How does an antibody grip a surface where charged side chains, small hydrophobic patches and exposed backbone lie side by side? Covering the hydrophobic parts tends to strip water from their polar neighbours, which then need new partners. That was the problem at this site on a polymerase beta nucleotidyltransferase domain-containing protein.

Here was the target: MSLPDKNRFGLTARDMQTLREIFDQYPEVKTVVVFGSRAKGTFAAGSDIDLAIMDRLKSEDVIRRIKSALDDSTLPYFVDLVGYHFLQDAAFKEHIDRVGVDLFCRGN

And here was the starting antibody Fv: VH: QVQLVQSGAEVKKPGASVKVSCKAFGYTDTINRYHWVRQAPGQGLEWVGWITFFTERTNYAQKFQGRVTMTRDTSISTAYMELSRLRSDDTAVYYCARENILLLGEFIWGQGTMVTVSS VL: DIQMTQSPSSVSASVGDRVTIACRASESIGIFLNWYQQRPGKAPQLLIYAPSSLQSGVPSRFSGSGSGTDFTLTINSLQPEDFATYYCQQGILPLLTFGGGTKLEIK

This is the structural model for those sequences.
């Protein structure tokens, strides 16, 4: 079976819809980017999905709730979800700034 | 079925700036990225940079850092590239190309805009 | 930055020939390798992506292969309309780079 419907991250339209539906439930989340191997194109089959919420959030509580929703979903991958403005490692932030690719964006 | 139409040819003097537009027709509401690629006469393709259409995140090739600015206007489905402090070796055809981030294999090119820099 | 080395820089071949064009990346680029065809005076057109997937409308005589750092474009049974310049392109973020191009001339 070829991979005719997978996007540049190696995710199907169904995978992307699952992610979109979950993020849509949280109005404060407006921009989510992919980083790591799936952003760089070096991922293996089954690689984690590394995501960063780029919005300024009041607390990490929304991150935990979204991660729980992702774990409960039909998505067949582990999602490593972080909040960009909660990161303390400057090199990690610089990596996300450099390679981050928009996965989810909400206009206005 | 998306079509990209670029603005017309430009003739500029050294030191000037140029702003090229790229309007999309048949637009779909997808996460997409616009690339700008130039081609000097008789030479190969040279990537200038990209802009994410909805979030306006940019990334420029090192060679153009500080001289290029990419912007967009979502209300008219148009992406822009401005190149400043022009010099004769900036003479090239400038192409825009639209990439659908969600679907590999959708990479649509505009017709190109000739920019000539001469005194 | 990732350097893309394309060879040969030009090739002459006859209708019906099999032509192979090589592209090498300076480091692994995963599946983010595209091939473009550019006919004289025209914008480039995407030919092959995800190094082996044919773009819609591309004849089956075109094929792509490879992974990691070494990639090839093959044209089986060359046709007159295949006269063009071919470019490989890597799309590993944050940068995109193109190979130097291969001009295919029909004898």

Every structure and every effect on binding that I will describe was computed, and none was measured. Numbering runs sequentially along each chain. I will call antibody residues heavy or light, and each candidate was compared with the running best.

At the start, heavy CDR-H1 and CDR-H2 met the target strand around D102. Heavy CDR-H3 and the light loops surrounded target R8, which formed a salt bridge with heavy E99, and the light chain also covered target G41.

## Candidate 1: heavy 55 and light 31

Let us begin with heavy T55→I and light I31→P. Heavy T55, in CDR-H2, lay against target D102 and hydrogen-bonded to it, while light I31, in CDR-L1, had no consistent contact.

With both introduced, predicted affinity fell sharply. No reliable binding pose emerged. Isoleucine lacks threonine's hydroxyl and proline restricts the backbone, so either could have been responsible.

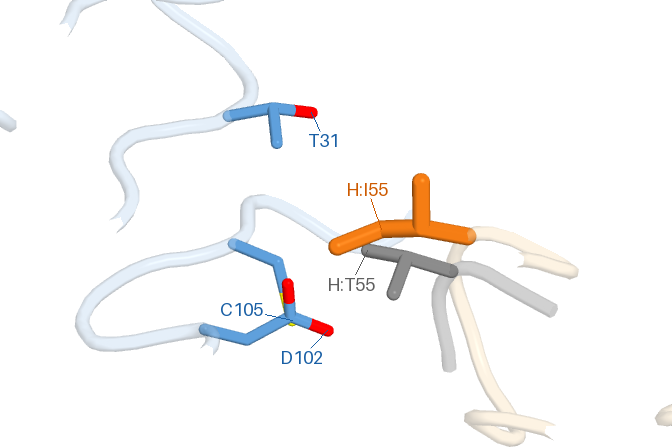
Heavy T55→I is shown with the old side chain gray, the new one orange, and target T31, D102 and C105 blue. Dashes in these pictures mark polar contacts in a single prediction; the description keeps to bonds found in a majority of the models.

## Candidate 2: heavy 57

Heavy R57→Y replaced a CDR-H2 arginine that formed a salt bridge with target D102.

This variant gave a large loss in predicted affinity. The antibody could not be placed with confidence, perhaps because a neutral ring was a poor substitute for a positive charge near the target's aspartates.

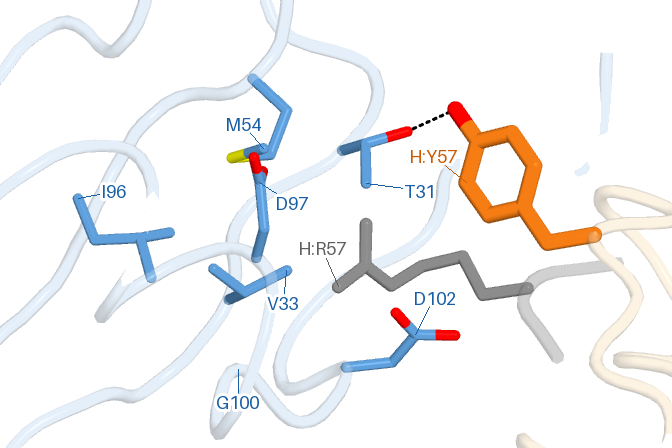
Heavy R57→Y is shown near target I96, D97, G100 and D102.

## Candidate 3: light 31

Light I31→T put a small polar residue at the CDR-L1 position that had no regular partner on the target.

The edit likely made a far looser binder, by prediction. Again the pose was uncertain, and the contacts offered no explanation. The start remained the running best.

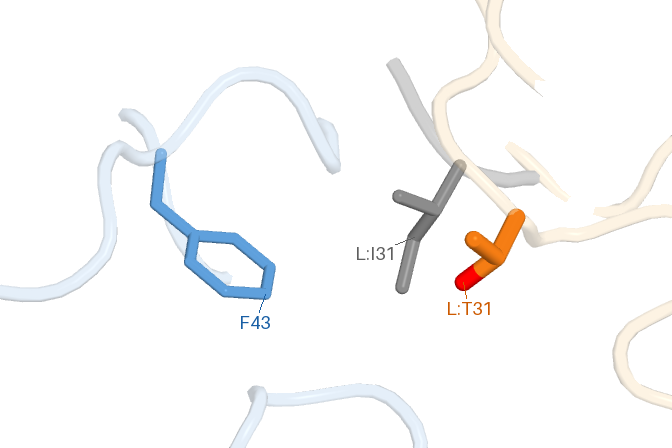
Light I31→T is shown with target F43.

## Candidate 4: light 30 and 93

Next came light G30→N and light L93→F. The glycine, in CDR-L1, made no lasting contact, and the leucine, in CDR-L3, only grazed target R8, A39, V99 and V101.

With these installed, the binder was predicted to be superior, and it became the running best. Light N30 brushed target G41 and F43. Light F93 rested against target A39, K40 and V99, with a hydrogen bond between its backbone and that of K40. This pair alone could not tell us which edit mattered.

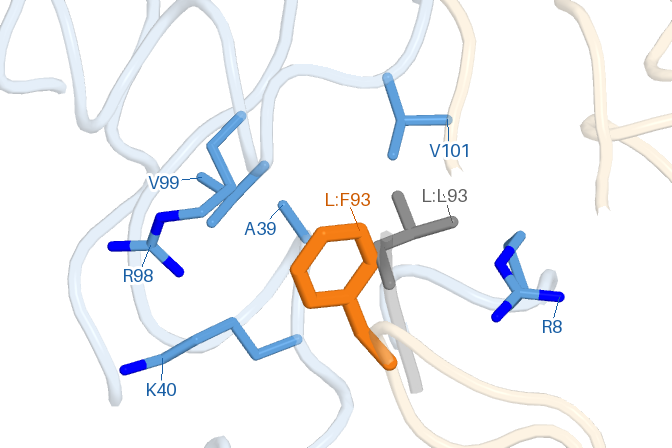
Light L93→F is shown among target R8, A39, K40, V99 and V101.

## Candidate 5: light 93

Light F93→L restored leucine, removing the ring that lay on target A39, K40 and V99.

This variant was expected to bind on par with the running best. Leucine kept the backbone bond to target K40 and contacted R8, A39, K40 and V101. So the ring seemed dispensable, and the earlier gain probably owed more to light N30. Both light N30 and F93 were carried forward.

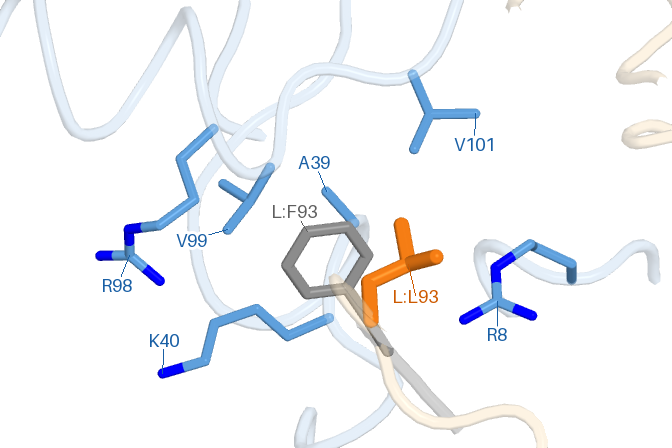
Light F93→L is shown among target R8, A39, K40, V99 and V101.

## Candidate 6: heavy 101

Heavy I101→L moved a single methyl branch in CDR-H3, where isoleucine touched target R8, F9 and V101.

With leucine introduced, predicted affinity rose greatly, giving a new running best. Leucine kept those contacts and added a backbone-to-backbone hydrogen bond with target R8. Notice that CDR-H2 responded too: heavy T52 met target V101, and heavy F54 and T55 gained backbone hydrogen bonds to target D102. Moving the branch away from the main chain may have let both loops seat more closely.

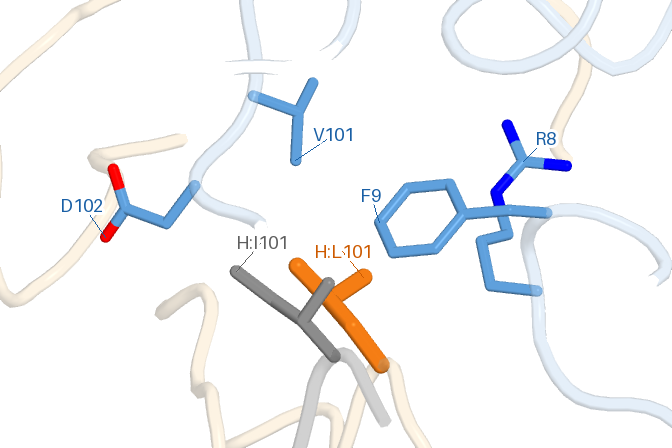
Heavy I101→L is shown with target R8, F9, V101 and D102.

## Candidate 7: heavy 57

Heavy R57→K exchanged one positive residue for another. By now the arginine lay against target D97, formed a salt bridge with it, and hydrogen-bonded to the backbone of I96 and D97.

The result was a loss in predicted affinity. Lysine still touched target D97 and its backbone, but the salt bridge and the I96 bond disappeared, and heavy L101 left target V101. Charge alone apparently could not replace arginine's reach and its broad set of hydrogen-bond donors.

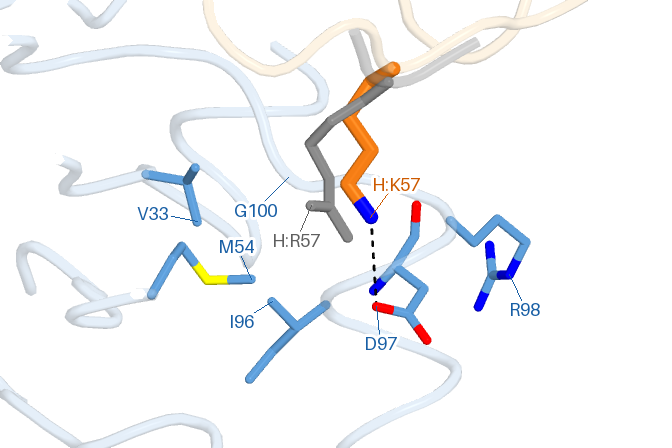
Heavy R57→K is shown near target I96, D97, R98 and G100.

## Candidate 8: heavy 33

Heavy R33→Q neutralised a CDR-H1 residue that sat close to target R8.

The edit likely made a tighter binder, as modelled, and it joined the running best. Glutamine itself only brushed target V101. Heavy W50 gained contact with target V101, and light F93 with target R8 and A39, although some other contacts lapsed. The likeliest reason was relief of repulsion between two arginines.

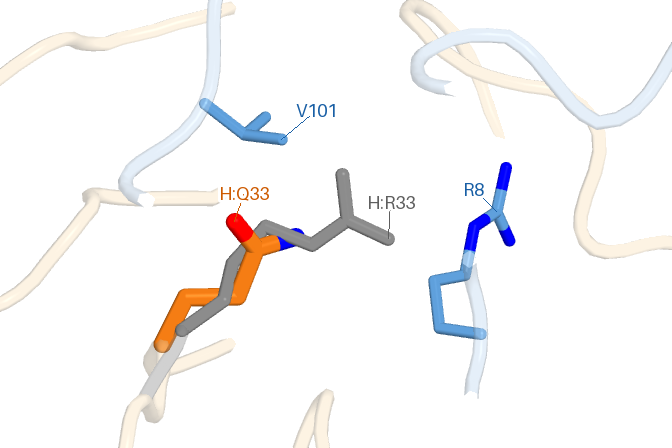
Heavy R33→Q is shown with target R8 and V101.

## Candidate 9: heavy 55

Heavy T55→S removed a methyl group from a residue that touched target D102 and held it through backbone and side-chain hydrogen bonds.

With serine installed, the binder was predicted to be equivalent, and threonine stayed. Serine lost the packing but kept the bonds, suggesting that the hydroxyl mattered more than the methyl.

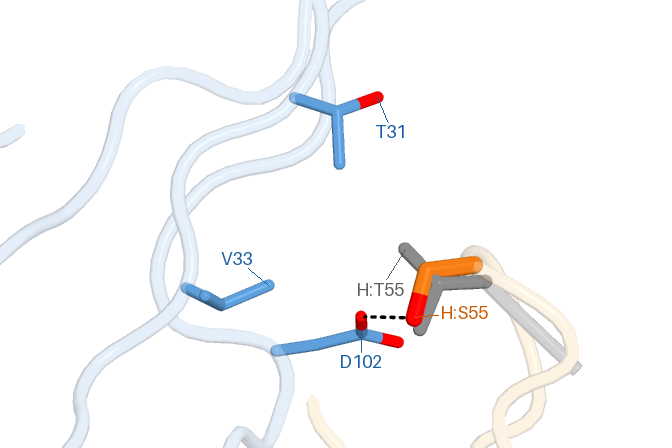
Heavy T55→S is shown beside target T31, V33 and D102.

## Candidate 10: heavy 53

Heavy F53→R placed a charge in CDR-H2, where phenylalanine had only skimmed target D102.

Predicted affinity came out at parity, and the edit was not kept. Arginine made a backbone hydrogen bond to target D102 but no salt bridge, so this side chain probably contributed little in either form.

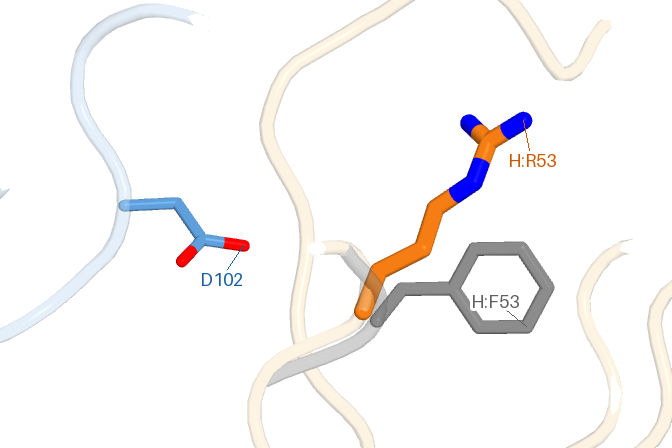
Heavy F53→R is shown beside target D102.

## Candidate 11: light 30 and 32

Light N30→E came with light F32→I, both in CDR-L1. The asparagine now hydrogen-bonded to the backbone of target G41 and F43, and the ring covered target R8, G41 and F43.

With the pair introduced, computed affinity fell steeply. Glutamate scarcely reached target G41, and isoleucine scarcely reached R8. Losing the amide donor, the broad ring or both plausibly loosened this side of the interface.

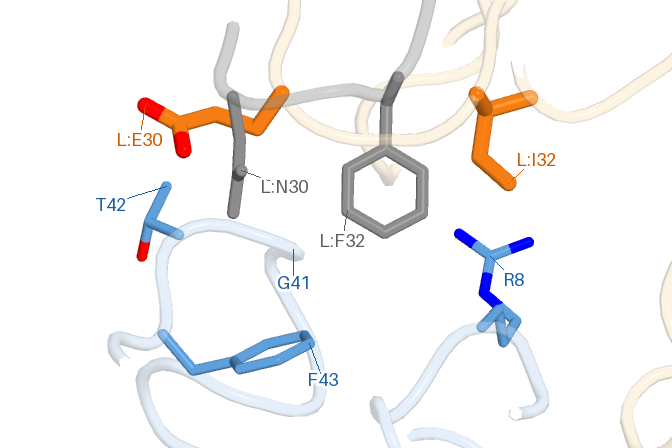
Light N30→E and F32→I are shown with target R8, G41, T42 and F43.

## Candidate 12: light 92 and 93

In CDR-L3, light I92→D was paired with light F93→Y. Isoleucine lay on target G41 and T42, and phenylalanine on target R8, A39, K40 and V101.

With these installed, the binder was predicted to be inferior. Tyrosine preserved the phenylalanine's contacts, whereas aspartate made only glancing ones. I suspect the cost of putting a charge where a hydrophobic side chain had fitted, though neither edit was tested alone.

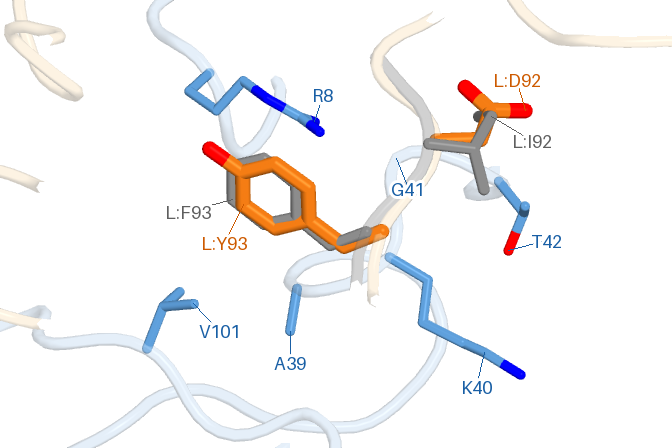
Light I92→D and F93→Y are shown with target R8, A39, K40, G41, T42 and V101.

## Candidate 13: heavy 52

Heavy T52→P changed the CDR-H2 threonine that rested on target V101.

This variant was expected to bind much more weakly than the running best. Proline only grazed target D102, heavy W50 left target V101, and heavy F54 and T55 lost their backbone bonds to D102. Proline's constrained backbone probably reshaped the loop.

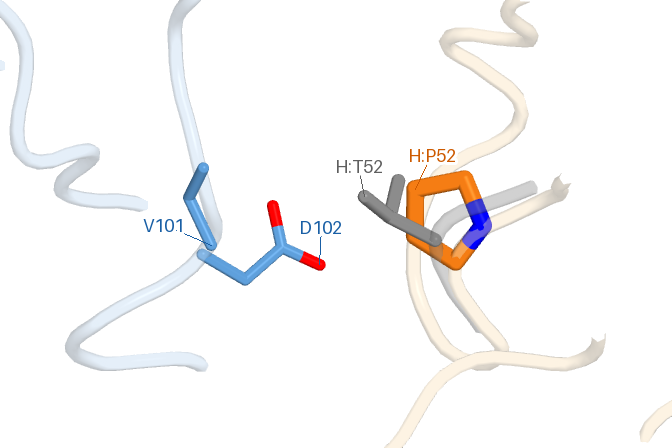
Heavy T52→P is shown beside target V101 and D102.

## Candidate 14: heavy 52 and 101

Heavy T52→H and heavy L101→M altered two neighbours of target V101. The leucine also touched target R8 and F9 and bonded to the R8 backbone.

Together they likely made a far looser binder, by prediction. Both new residues reached target V101, but methionine lost F9 and the bond to R8, and the CDR-H2 backbone bonds to target D102 vanished. A bulkier or longer side chain may have held the loops away, though we cannot say which.

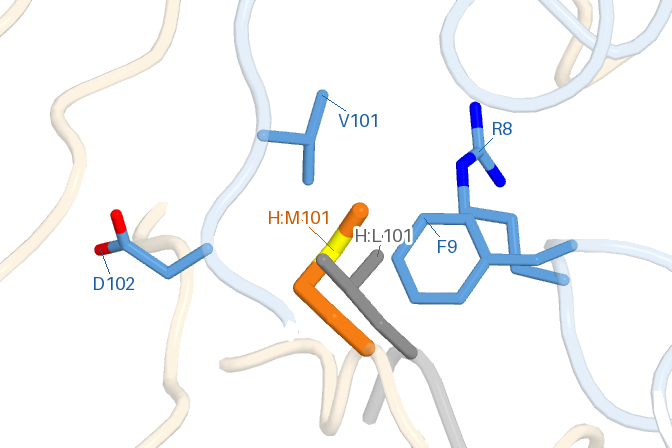
Heavy L101→M is shown with target R8, F9, V101 and D102.

## Candidate 15: light 92

Light I92→L shifted a methyl branch on the residue covering target G41 and T42.

With leucine introduced, predicted affinity fell. Those contacts survived, but light N30 lost its bond to the backbone of target F43. Shape seemed to matter through a neighbouring loop, and the very swap that helped at heavy 101 hurt here.

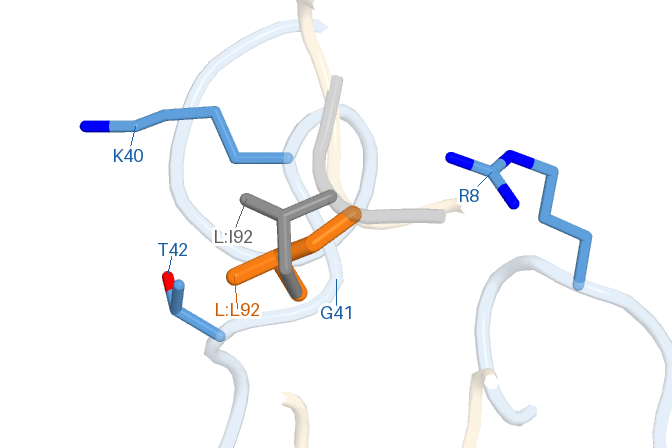
Light I92→L is shown with target R8, K40, G41 and T42.

## Candidate 16: heavy 54

Heavy F54→R replaced a CDR-H2 residue that leaned on target C105 and made a backbone bond to target D102.

The variant showed a large loss in predicted affinity. Arginine still touched C105, but the loop lost its backbone bonds to target D102 and its packing on V101. Salt bridges appeared from heavy R57 to target D102 and from heavy E99 to target R8 without making up the difference. The ring probably helped position the whole loop.

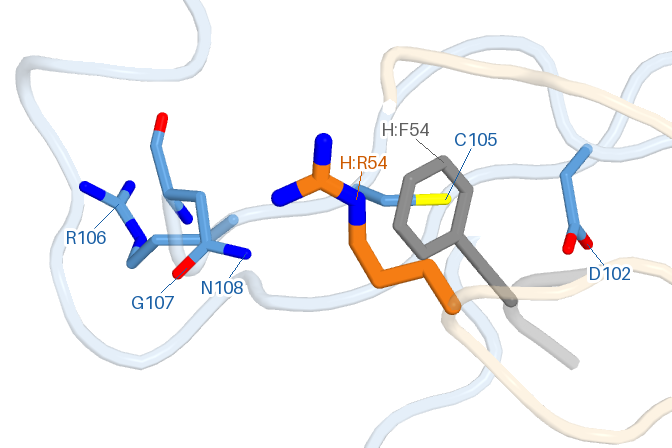
Heavy F54→R is shown near target D102, C105 and R106.

## Candidate 17: heavy 57

Heavy R57→Y returned in a different setting, with arginine now paired with target D97 and bonded to the backbone of I96, D97 and G100.

With tyrosine installed, the binder was predicted to be inferior. Tyrosine hydrogen-bonded to target D97 and touched D97 and G100, but supplied neither the salt bridge nor the backbone bonds. As with lysine, replacing part of arginine's chemistry seemed insufficient.

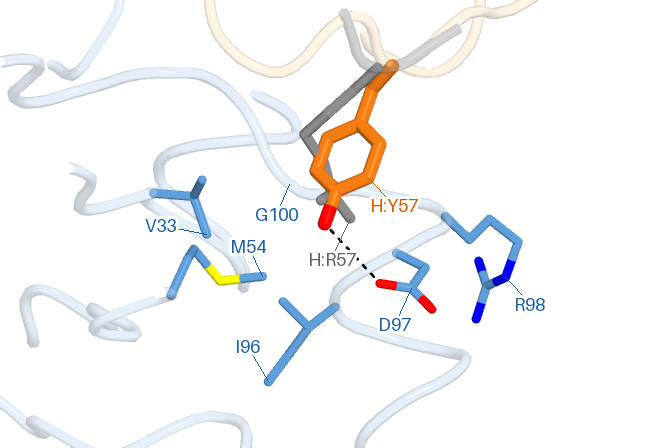
Heavy R57→Y is shown near target I96, D97, R98 and G100.

## Candidate 18: light 32 and 93

Light F32→L and light F93→E removed two rings that flanked target R8. The first also covered target G41 and F43, and the second A39, K40 and V101.

This variant was expected to bind far more weakly than the running best. Leucine retained only target R8 and glutamate only K40, while heavy L101 lost its backbone bond to R8. Reduced hydrophobic cover was a plausible cause, with each edit's share unresolved.

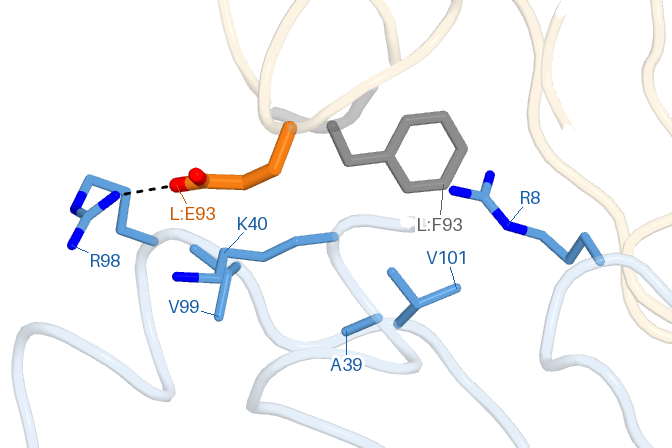
Light F93→E is shown among target R8, A39, K40, V99 and V101.

## The overall picture

The best design was candidate 8, carrying heavy R33→Q and I101→L with light G30→N and L93→F. It was predicted to bind far better than the start, and its interface was modelled with confidence.

Here was its sequence: VH: QVQLVQSGAEVKKPGASVKVSCKAFGYTDTINQYHWVRQAPGQGLEWVGWITFFTERTNYAQKFQGRVTMTRDTSISTAYMELSRLRSDDTAVYYCARENLLLLGEFIWGQGTMVTVSS VL: DIQMTQSPSSVSASVGDRVTIACRASESINIFLNWYQQRPGKAPQLLIYAPSSLQSGVPSRFSGSGSGTDFTLTINSLQPEDFATYYCQQGIFPLLTFGGGTKLEIK

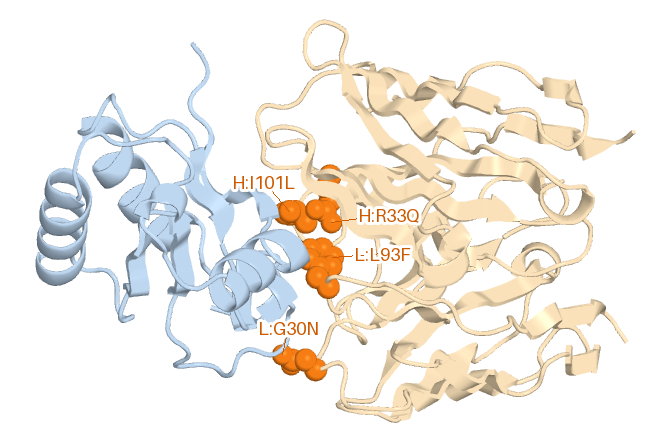
The final complex is shown with the target pale blue, the binder pale orange, and side chains that differ from the start as orange spheres.

So what did this target want? Around target R8, the predictions favored close hydrophobic cover and backbone hydrogen bonds, with leucine at heavy 101 and neutral glutamine in place of arginine at heavy 33. A salt bridge from heavy E99 was no guarantee, since it appeared in several poor candidates and was absent from the best.

Along target V101 to C105, they favored a CDR-H2 loop that kept its backbone bonds to D102, with threonine at heavy 52, phenylalanine at heavy 54 and a small hydroxyl side chain at heavy 55. Heavy 57 did best as arginine, engaging target D97 and the nearby backbone.

At target G41 to F43, they favored asparagine at light 30, isoleucine at light 92 and probably a ring at light 32, which was only changed in pairs. Light 93 accepted leucine or phenylalanine, and heavy 53 tolerated arginine.

The predictions argued against a positive charge beside target R8, proline at heavy 52 and, less certainly, acidic residues in the light-chain contact patch. They also favored leaving light I31 alone, a reminder that a residue can matter without steadily touching the target.